The target is a type II toxin-antitoxin system VapC family toxin from Desulfobacter.

Target sequence: MIFLDTCALLYYAFERKQLSFTATRKIEENDGFLISSISIWEIGIKIKKGKLNIPISLQEFISKLHQVHHFYILSIDEKIWMDSLNLVWDHRDPADRVIVASAGANHMELLTSDRIILDFYFKAVW

Starting antibody Fv, numbered sequentially along each chain: VH: QVQLVESGPGRVKPSQTLSLTCTVSGDSVSNADNQWNWIRQPAGKELEWIGRINHRGYTLYNPSLKSRVTISVDRSKNEFSLTLNSVTAADTAVYFCGRLNPDTGLDYWGQGTLVTVSS VL: AIQMTQSPSTLSASVGDRVTITCRASQDVYKFLAWYQQKPGKAPKLLIYDADNLASGVPTRFSGSGSGTEFTLTISSLQPDDFASYYCQQDYGAITFGRGTKVEIK

Predicted structure:
Amino acid sequence: MIFLDTCALLYYAFERKQLSFTATRKIEENDGFLISSISIWEIGIKIKKGKLNIPISLQEFISKLHQVHHFYILSIDEKIWMDSLNLVWDHRDPADRVIVASAGANHMELLTSDRIILDFYFKAVW
Amino acid sequence: QVQLVESGPGRVKPSQTLSLTCTVSGDSVSNADNQWNWIRQPAGKELEWIGRINHRGYTLYNPSLKSRVTISVDRSKNEFSLTLNSVTAADTAVYFCGRLNPDTGLDYWGQGTLVTVSS
Amino acid sequence: AIQMTQSPSTLSASVGDRVTITCRASQDVYKFLAWYQQKPGKAPKLLIYDADNLASGVPTRFSGSGSGTEFTLTISSLQPDDFASYYCQQDYGAITFGRGTKVEIK
């Protein structure tokens, strides 16, 4: 199982050529995927702001994700919110903090192209 | 077999710059899975992590040392290096390099090199 | 920084004894906890990774347990080769080590 951040999810779903060699290998080596439900919120906000265009509706995208074999969307409970606040990390982006806390709580590799995440979380790969 | 070997001067004068190199064999500093670390241990004291660097050159430093530390990688020589500025006697320690693997942690260490900061 | 509190600082034991060393993290580090053995003049050697996984080549008398903030290293039957210092280490973000536990002959 490998965790995806929001950008890695979008690359995997719509822009496979943007995946690094390492990211492609990690996807092939893993039998399933996890994302935080905060990635749904991030995608939705970017679409509303005109910062992101995808070829299907957000609802259709989520429906297709549920059809992927061993693909899981994790809810964010009170513990994950508190853990995200308590990260010893000066990066302020709430979505990144929740994603890192969620990947850590599940002891998982995290697929991300974000340098700030790659610096902090040693199981982060790209 | 993976092997890490520290090299550099055994003595550095106060206020000068400490520079060390770790030579890697049996693995590549360009390996995307692993991160390359510096750790030190003053005589009879605790291990202190200094920082790490990944295959892309991204670094994370111990906050207490961050203002004085630079870690870099030389892919052509398969090495990574430590620079510590403005040293004092408190920087006297055995310096180790180490490989951080995402599955097993700090699984390979160099033998260590003693660096003494003295006039 | 995440502080690692290790106890005891020194432990006297005899060959054959069951030895237990504890490590407490100042915040949740999940299973991002490793244990190391260090002999004088030598580099640390990895014993346990991810709180409870035995590293390759490490005798099965060594075991780790715990998650979150509380962790234990156990040596089920102490051997002459096991008189050394032991360190816990977390790697959730910036790495920190415990202060060590010296295991001495009684």

Every structure and change in binding here is computed, not measured.

If we introduce heavy-chain T59I with light-chain F32L and D50E, should we expect improvement? No, expect a steep decline. In the starting design, light-chain Phe32 lies against target Gly104, His107, Tyr121, Phe122 and Lys123, light-chain Asp50 hydrogen-bonds to His107, and heavy-chain Thr59 only grazes target Asp119. The mutant cannot be placed reliably. Losing the aromatic ring is a plausible cause, but the substitutions are not separated.

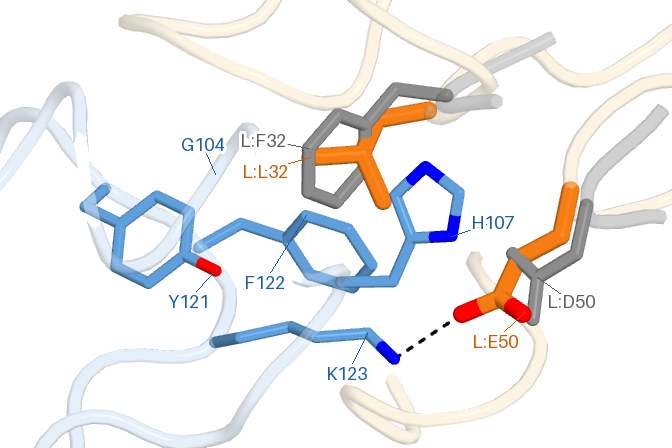
Light-chain F32L and D50E near target His107, Tyr121 and Phe122, with old side chains gray, new ones orange and target residues blue. Each close-up shows one of several predicted models, with close polar atoms joined by dashes; the description keeps to bonds found in a majority of the models.

Could you say whether heavy-chain A32F and N101D with light-chain Y30I make a favourable change? No, the prediction is strongly unfavourable. Originally, Ala32 touches target Thr22, Asn101 brushes target Phe122, and Tyr30 hydrogen-bonds to target Asp83 while covering Gly104 and Ala105. Isoleucine cannot supply that bond, though without a dependable structure the blame stays unassigned.

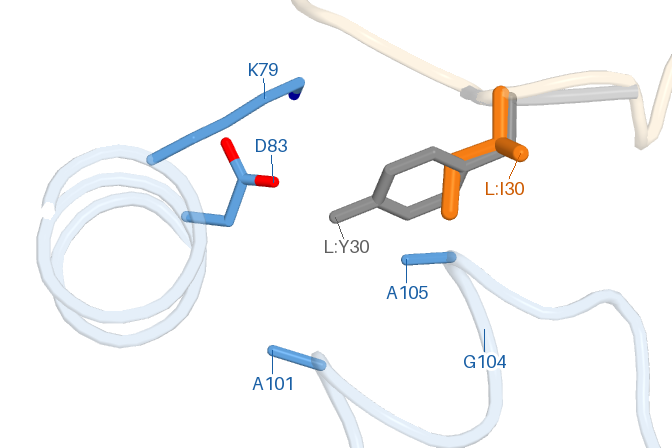
Light-chain Y30I, overlaid on the incumbent's pose, near target Asp83, Gly104 and Ala105.

Is binding better after heavy-chain Q35I, or not? It is predicted to be far worse. Gln35 rests against target Phe122 and hydrogen-bonds to its backbone. The mutant's placement is uncertain, but a branched hydrocarbon would presumably leave that backbone without its polar partner.

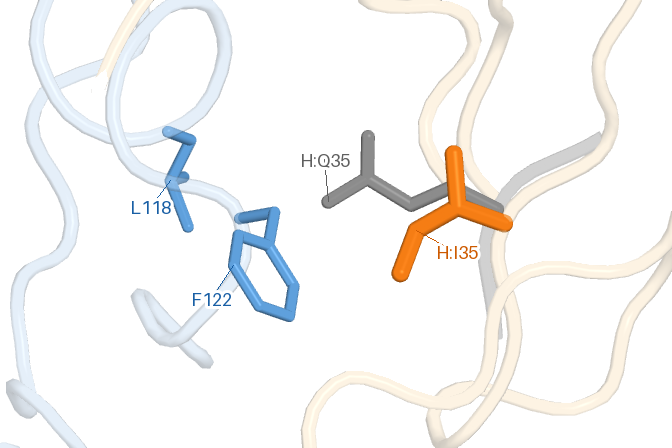
Heavy-chain Q35I, overlaid on the incumbent's pose, near target Leu118 and Phe122.

Does heavy-chain Q35K with light-chain K31R and D91A give better affinity than the incumbent has? Yes, predicted affinity is better, and all three are carried forward. Lys35 keeps glutamine's contacts with target Phe122 and also bonds to the backbone of Ala124, as suits a long hydrogen-bond donor. Arg31, like the lysine before it, skims target His107, and Ala91 still touches Phe122, while light-chain Tyr92 loses contact with target Gly104. Lys35 is a tempting explanation, but its effect is not isolated.

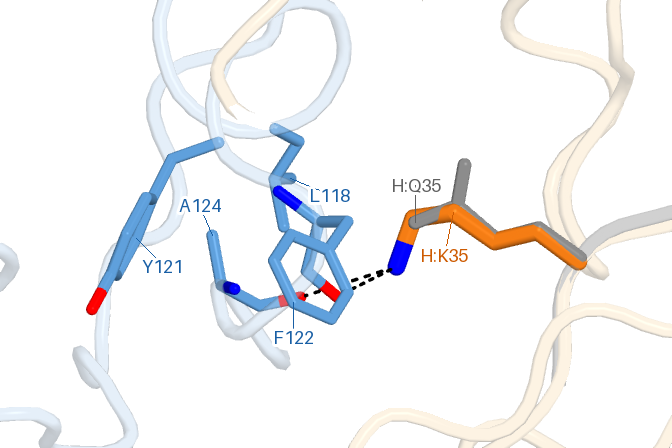
Heavy-chain Q35K near target Tyr121, Phe122 and Ala124.

What would you expect heavy-chain R52I to do to binding, if anything? Weaken it greatly, according to the prediction. Arg52 hydrogen-bonds to the backbone of target Asp119 and Phe120. No trustworthy complex emerges with isoleucine, probably because it has neither arginine's reach nor its donor groups.

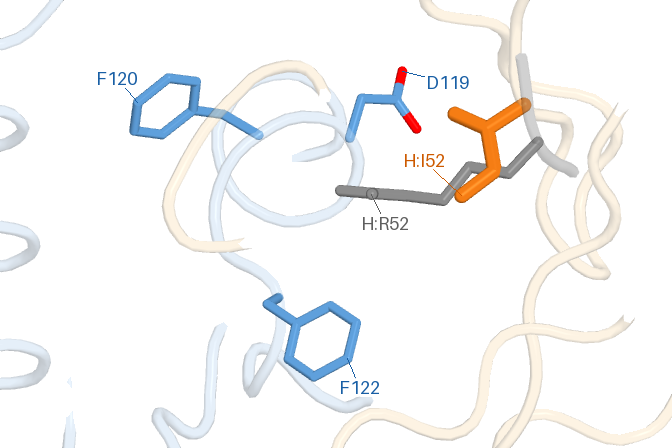
Heavy-chain R52I near target Asp119, Phe120 and Phe122.

If we introduce heavy-chain D33E, should the binder improve? No, expect no meaningful change, so Asp33 stays. Both acids form salt bridges with target Arg25 and Lys26, and both sit near the like charge of Glu109. Glutamate adds packing against Lys26, but the extra length apparently matters little.

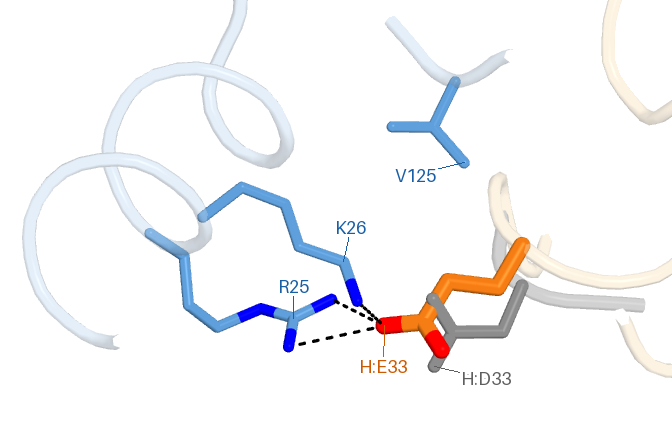
Heavy-chain D33E near target Arg25 and Lys26.

Would you call heavy-chain L100R favourable for binding? No, it is computed to be highly unfavourable. Leu100 presses against target Phe122, a natural pairing of hydrophobic groups. The mutant has no reliable placement; a long, charged side chain likely fits poorly there.

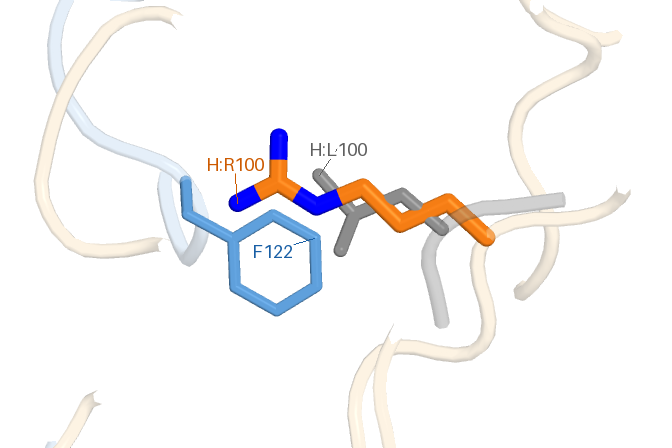
Heavy-chain L100R beside target Phe122.

After light-chain D50M, is binding better or not? Modelled binding is much worse. Asp50 touches and hydrogen-bonds to target His107, whereas methionine's contacts cannot be established. This spot may prefer a short polar residue to a longer, greasy one.

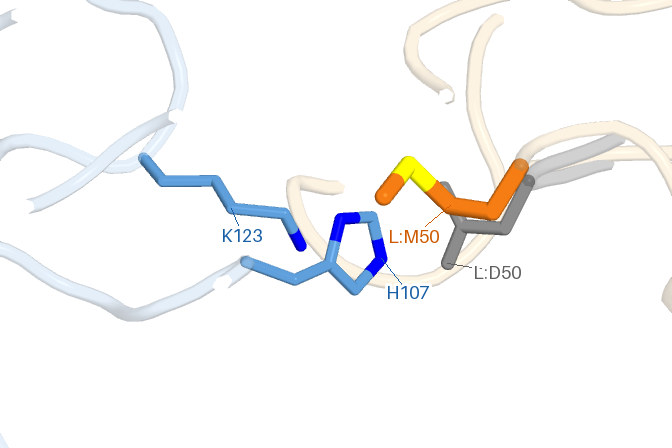
Light-chain D50M, overlaid on the incumbent's pose, near target His107 and Lys123.

Does heavy-chain N54I beat the incumbent's affinity? No, predicted affinity is about equal, and Asn54 remains. Either side chain scarcely reaches target Leu118. Elsewhere, the backbone of heavy-chain Thr59 gains a hydrogen bond to target Asp119, while light-chain Asp50 loses its contacts with target His107. These shifts may cancel, or the trouble with D50M may go beyond a missing bond.

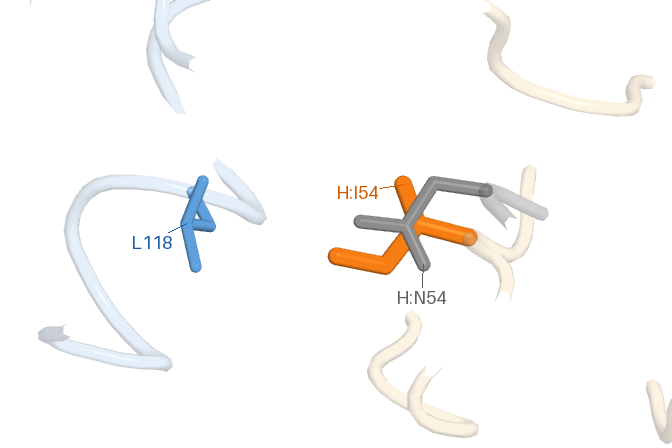
Heavy-chain N54I beside target Leu118.

What, if anything, should heavy-chain P102L do to binding strength? It is predicted to strengthen it, and this mutant becomes the incumbent. Leucine retains proline's packing and backbone hydrogen bond with target Lys123, and also reaches Val125. Heavy-chain Arg56 meanwhile gains a bond to the backbone of target Trp126. The added hydrophobic contact plausibly helps.

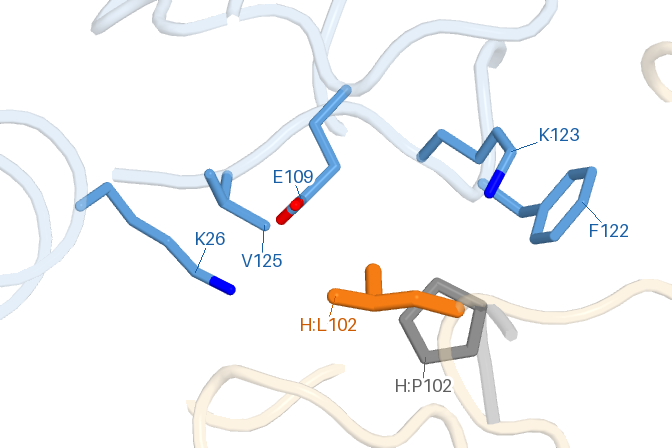
Heavy-chain P102L near target Glu109, Lys123 and Val125.

Should we expect improvement if we introduce heavy-chain L60H? No, expect a large decline. Leu60 simply leans on target Asp119; histidine adds hydrogen bonds there and touches Phe120. However, heavy-chain Lys35 stops packing against target Phe122, and heavy-chain Arg56 and light-chain Gln27 lose their bonds to the target backbone at Trp126 and Asn86, respectively. Local gains may come at the expense of the wider fit.

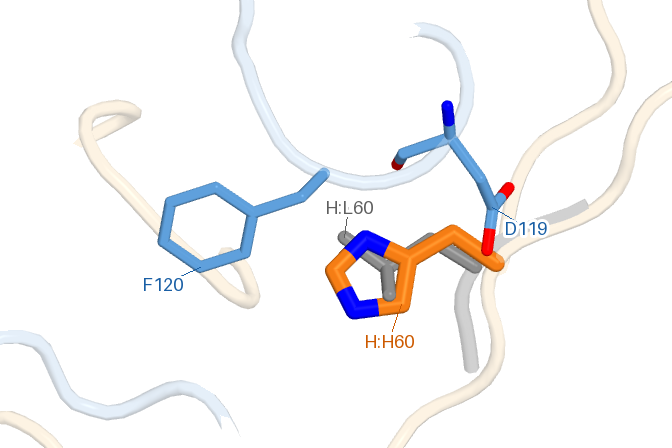
Heavy-chain L60H near target Asp119 and Phe120.

Could you say whether light-chain F32E is a favourable change? No, it is predicted to be very unfavourable, with no convincing bound arrangement. Phe32 covers the target patch of Gly104, His107 and Tyr121 through Lys123. Glutamate replaces a broad ring with a charge, and since the earlier mutant containing leucine here also fares badly, the ring itself probably matters.

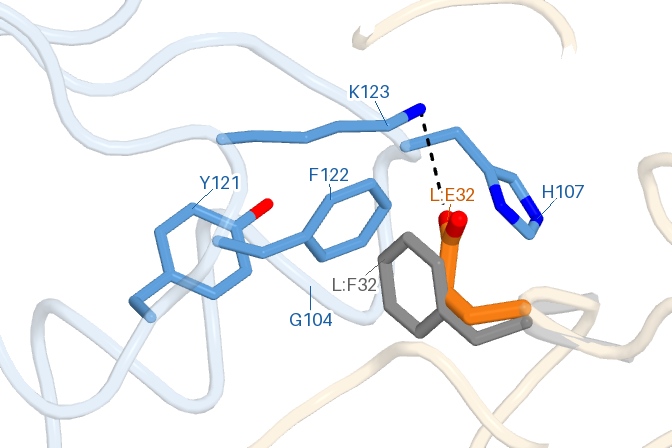
Light-chain F32E near target His107, Tyr121, Phe122 and Lys123.

Is binding better after heavy-chain D33N and L60K with light-chain Y30F? No, it is computed to be far worse. These remove the charge that pairs with target Arg25 and Lys26, the leucine against target Asp119, and the hydroxyl available to target Asp83. Any could matter, and the modelled complex is too uncertain to say which.

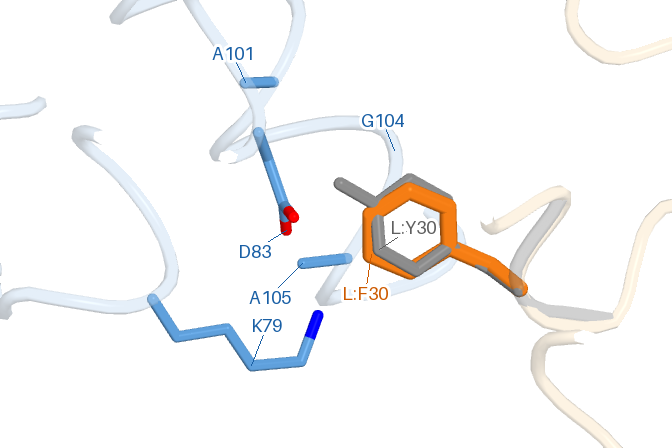
Light-chain Y30F, overlaid on the incumbent's pose, near target Asp83, Gly104 and Ala105.

Does heavy-chain Y58P offer better affinity than the incumbent? Yes, better predicted affinity, and the substitution is kept. Tyr58 lies against target Arg115 and Leu118, whereas proline meets Arg115 and Asp119. Hydrogen bonds from heavy-chain Arg56 to target Trp126 and from light-chain Asp50 to target His107 disappear, as does the contact of light-chain Ile2 with target Val88. Proline might stiffen its loop usefully, but the contacts do not explain the gain.

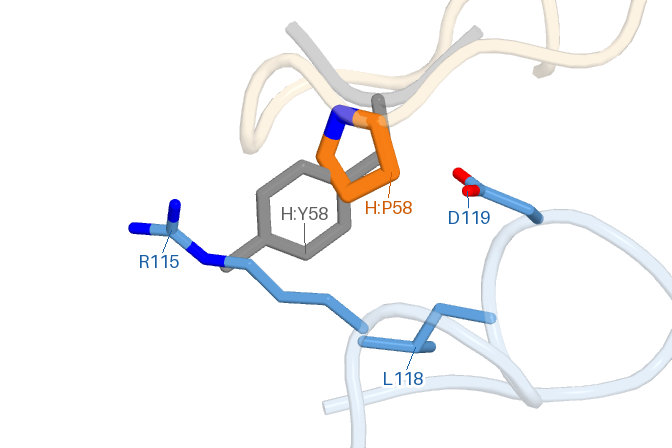
Heavy-chain Y58P near target Arg115, Leu118 and Asp119.

That mutant is the best overall, carrying heavy-chain Q35K, Y58P and P102L with light-chain K31R and D91A. Its interface is modelled with confidence, and it is predicted to bind far better than the starting design.

Its sequence: VH: QVQLVESGPGRVKPSQTLSLTCTVSGDSVSNADNKWNWIRQPAGKELEWIGRINHRGPTLYNPSLKSRVTISVDRSKNEFSLTLNSVTAADTAVYFCGRLNLDTGLDYWGQGTLVTVSS VL: AIQMTQSPSTLSASVGDRVTITCRASQDVYRFLAWYQQKPGKAPKLLIYDADNLASGVPTRFSGSGSGTEFTLTISSLQPDDFASYYCQQAYGAITFGRGTKVEIK

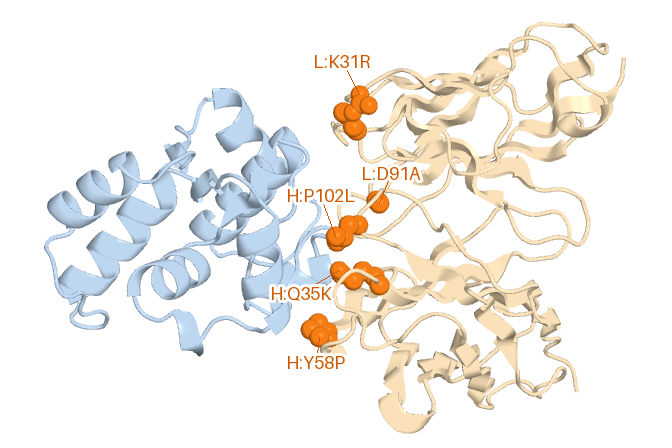
The whole final complex, with the target pale blue, the binder pale orange and side chains that differ from the start as orange spheres.

So what does this target want? The predictions favour a binder that grips its stretch from Asp119 to Ala124 in two ways. Long donors at heavy-chain 35 and 52, here lysine and arginine, bond to the backbone, while light-chain Phe32 and heavy-chain Leu100 and Leu102 supply nonpolar packing around target Phe122 and Lys123. Nearby, they favour proline at heavy-chain 58, leucine at heavy-chain 60 and aspartate over methionine at light-chain 50. Either acid serves at heavy-chain 33, and light-chain Tyr30 seems worth keeping, though the need for that charge and that tyrosine rests on combined substitutions.

The same predictions argue against replacing the backbone-binding donors with hydrocarbons, putting charge at heavy-chain 100 or light-chain 32, and adding local hydrogen bonds at the cost of contacts elsewhere.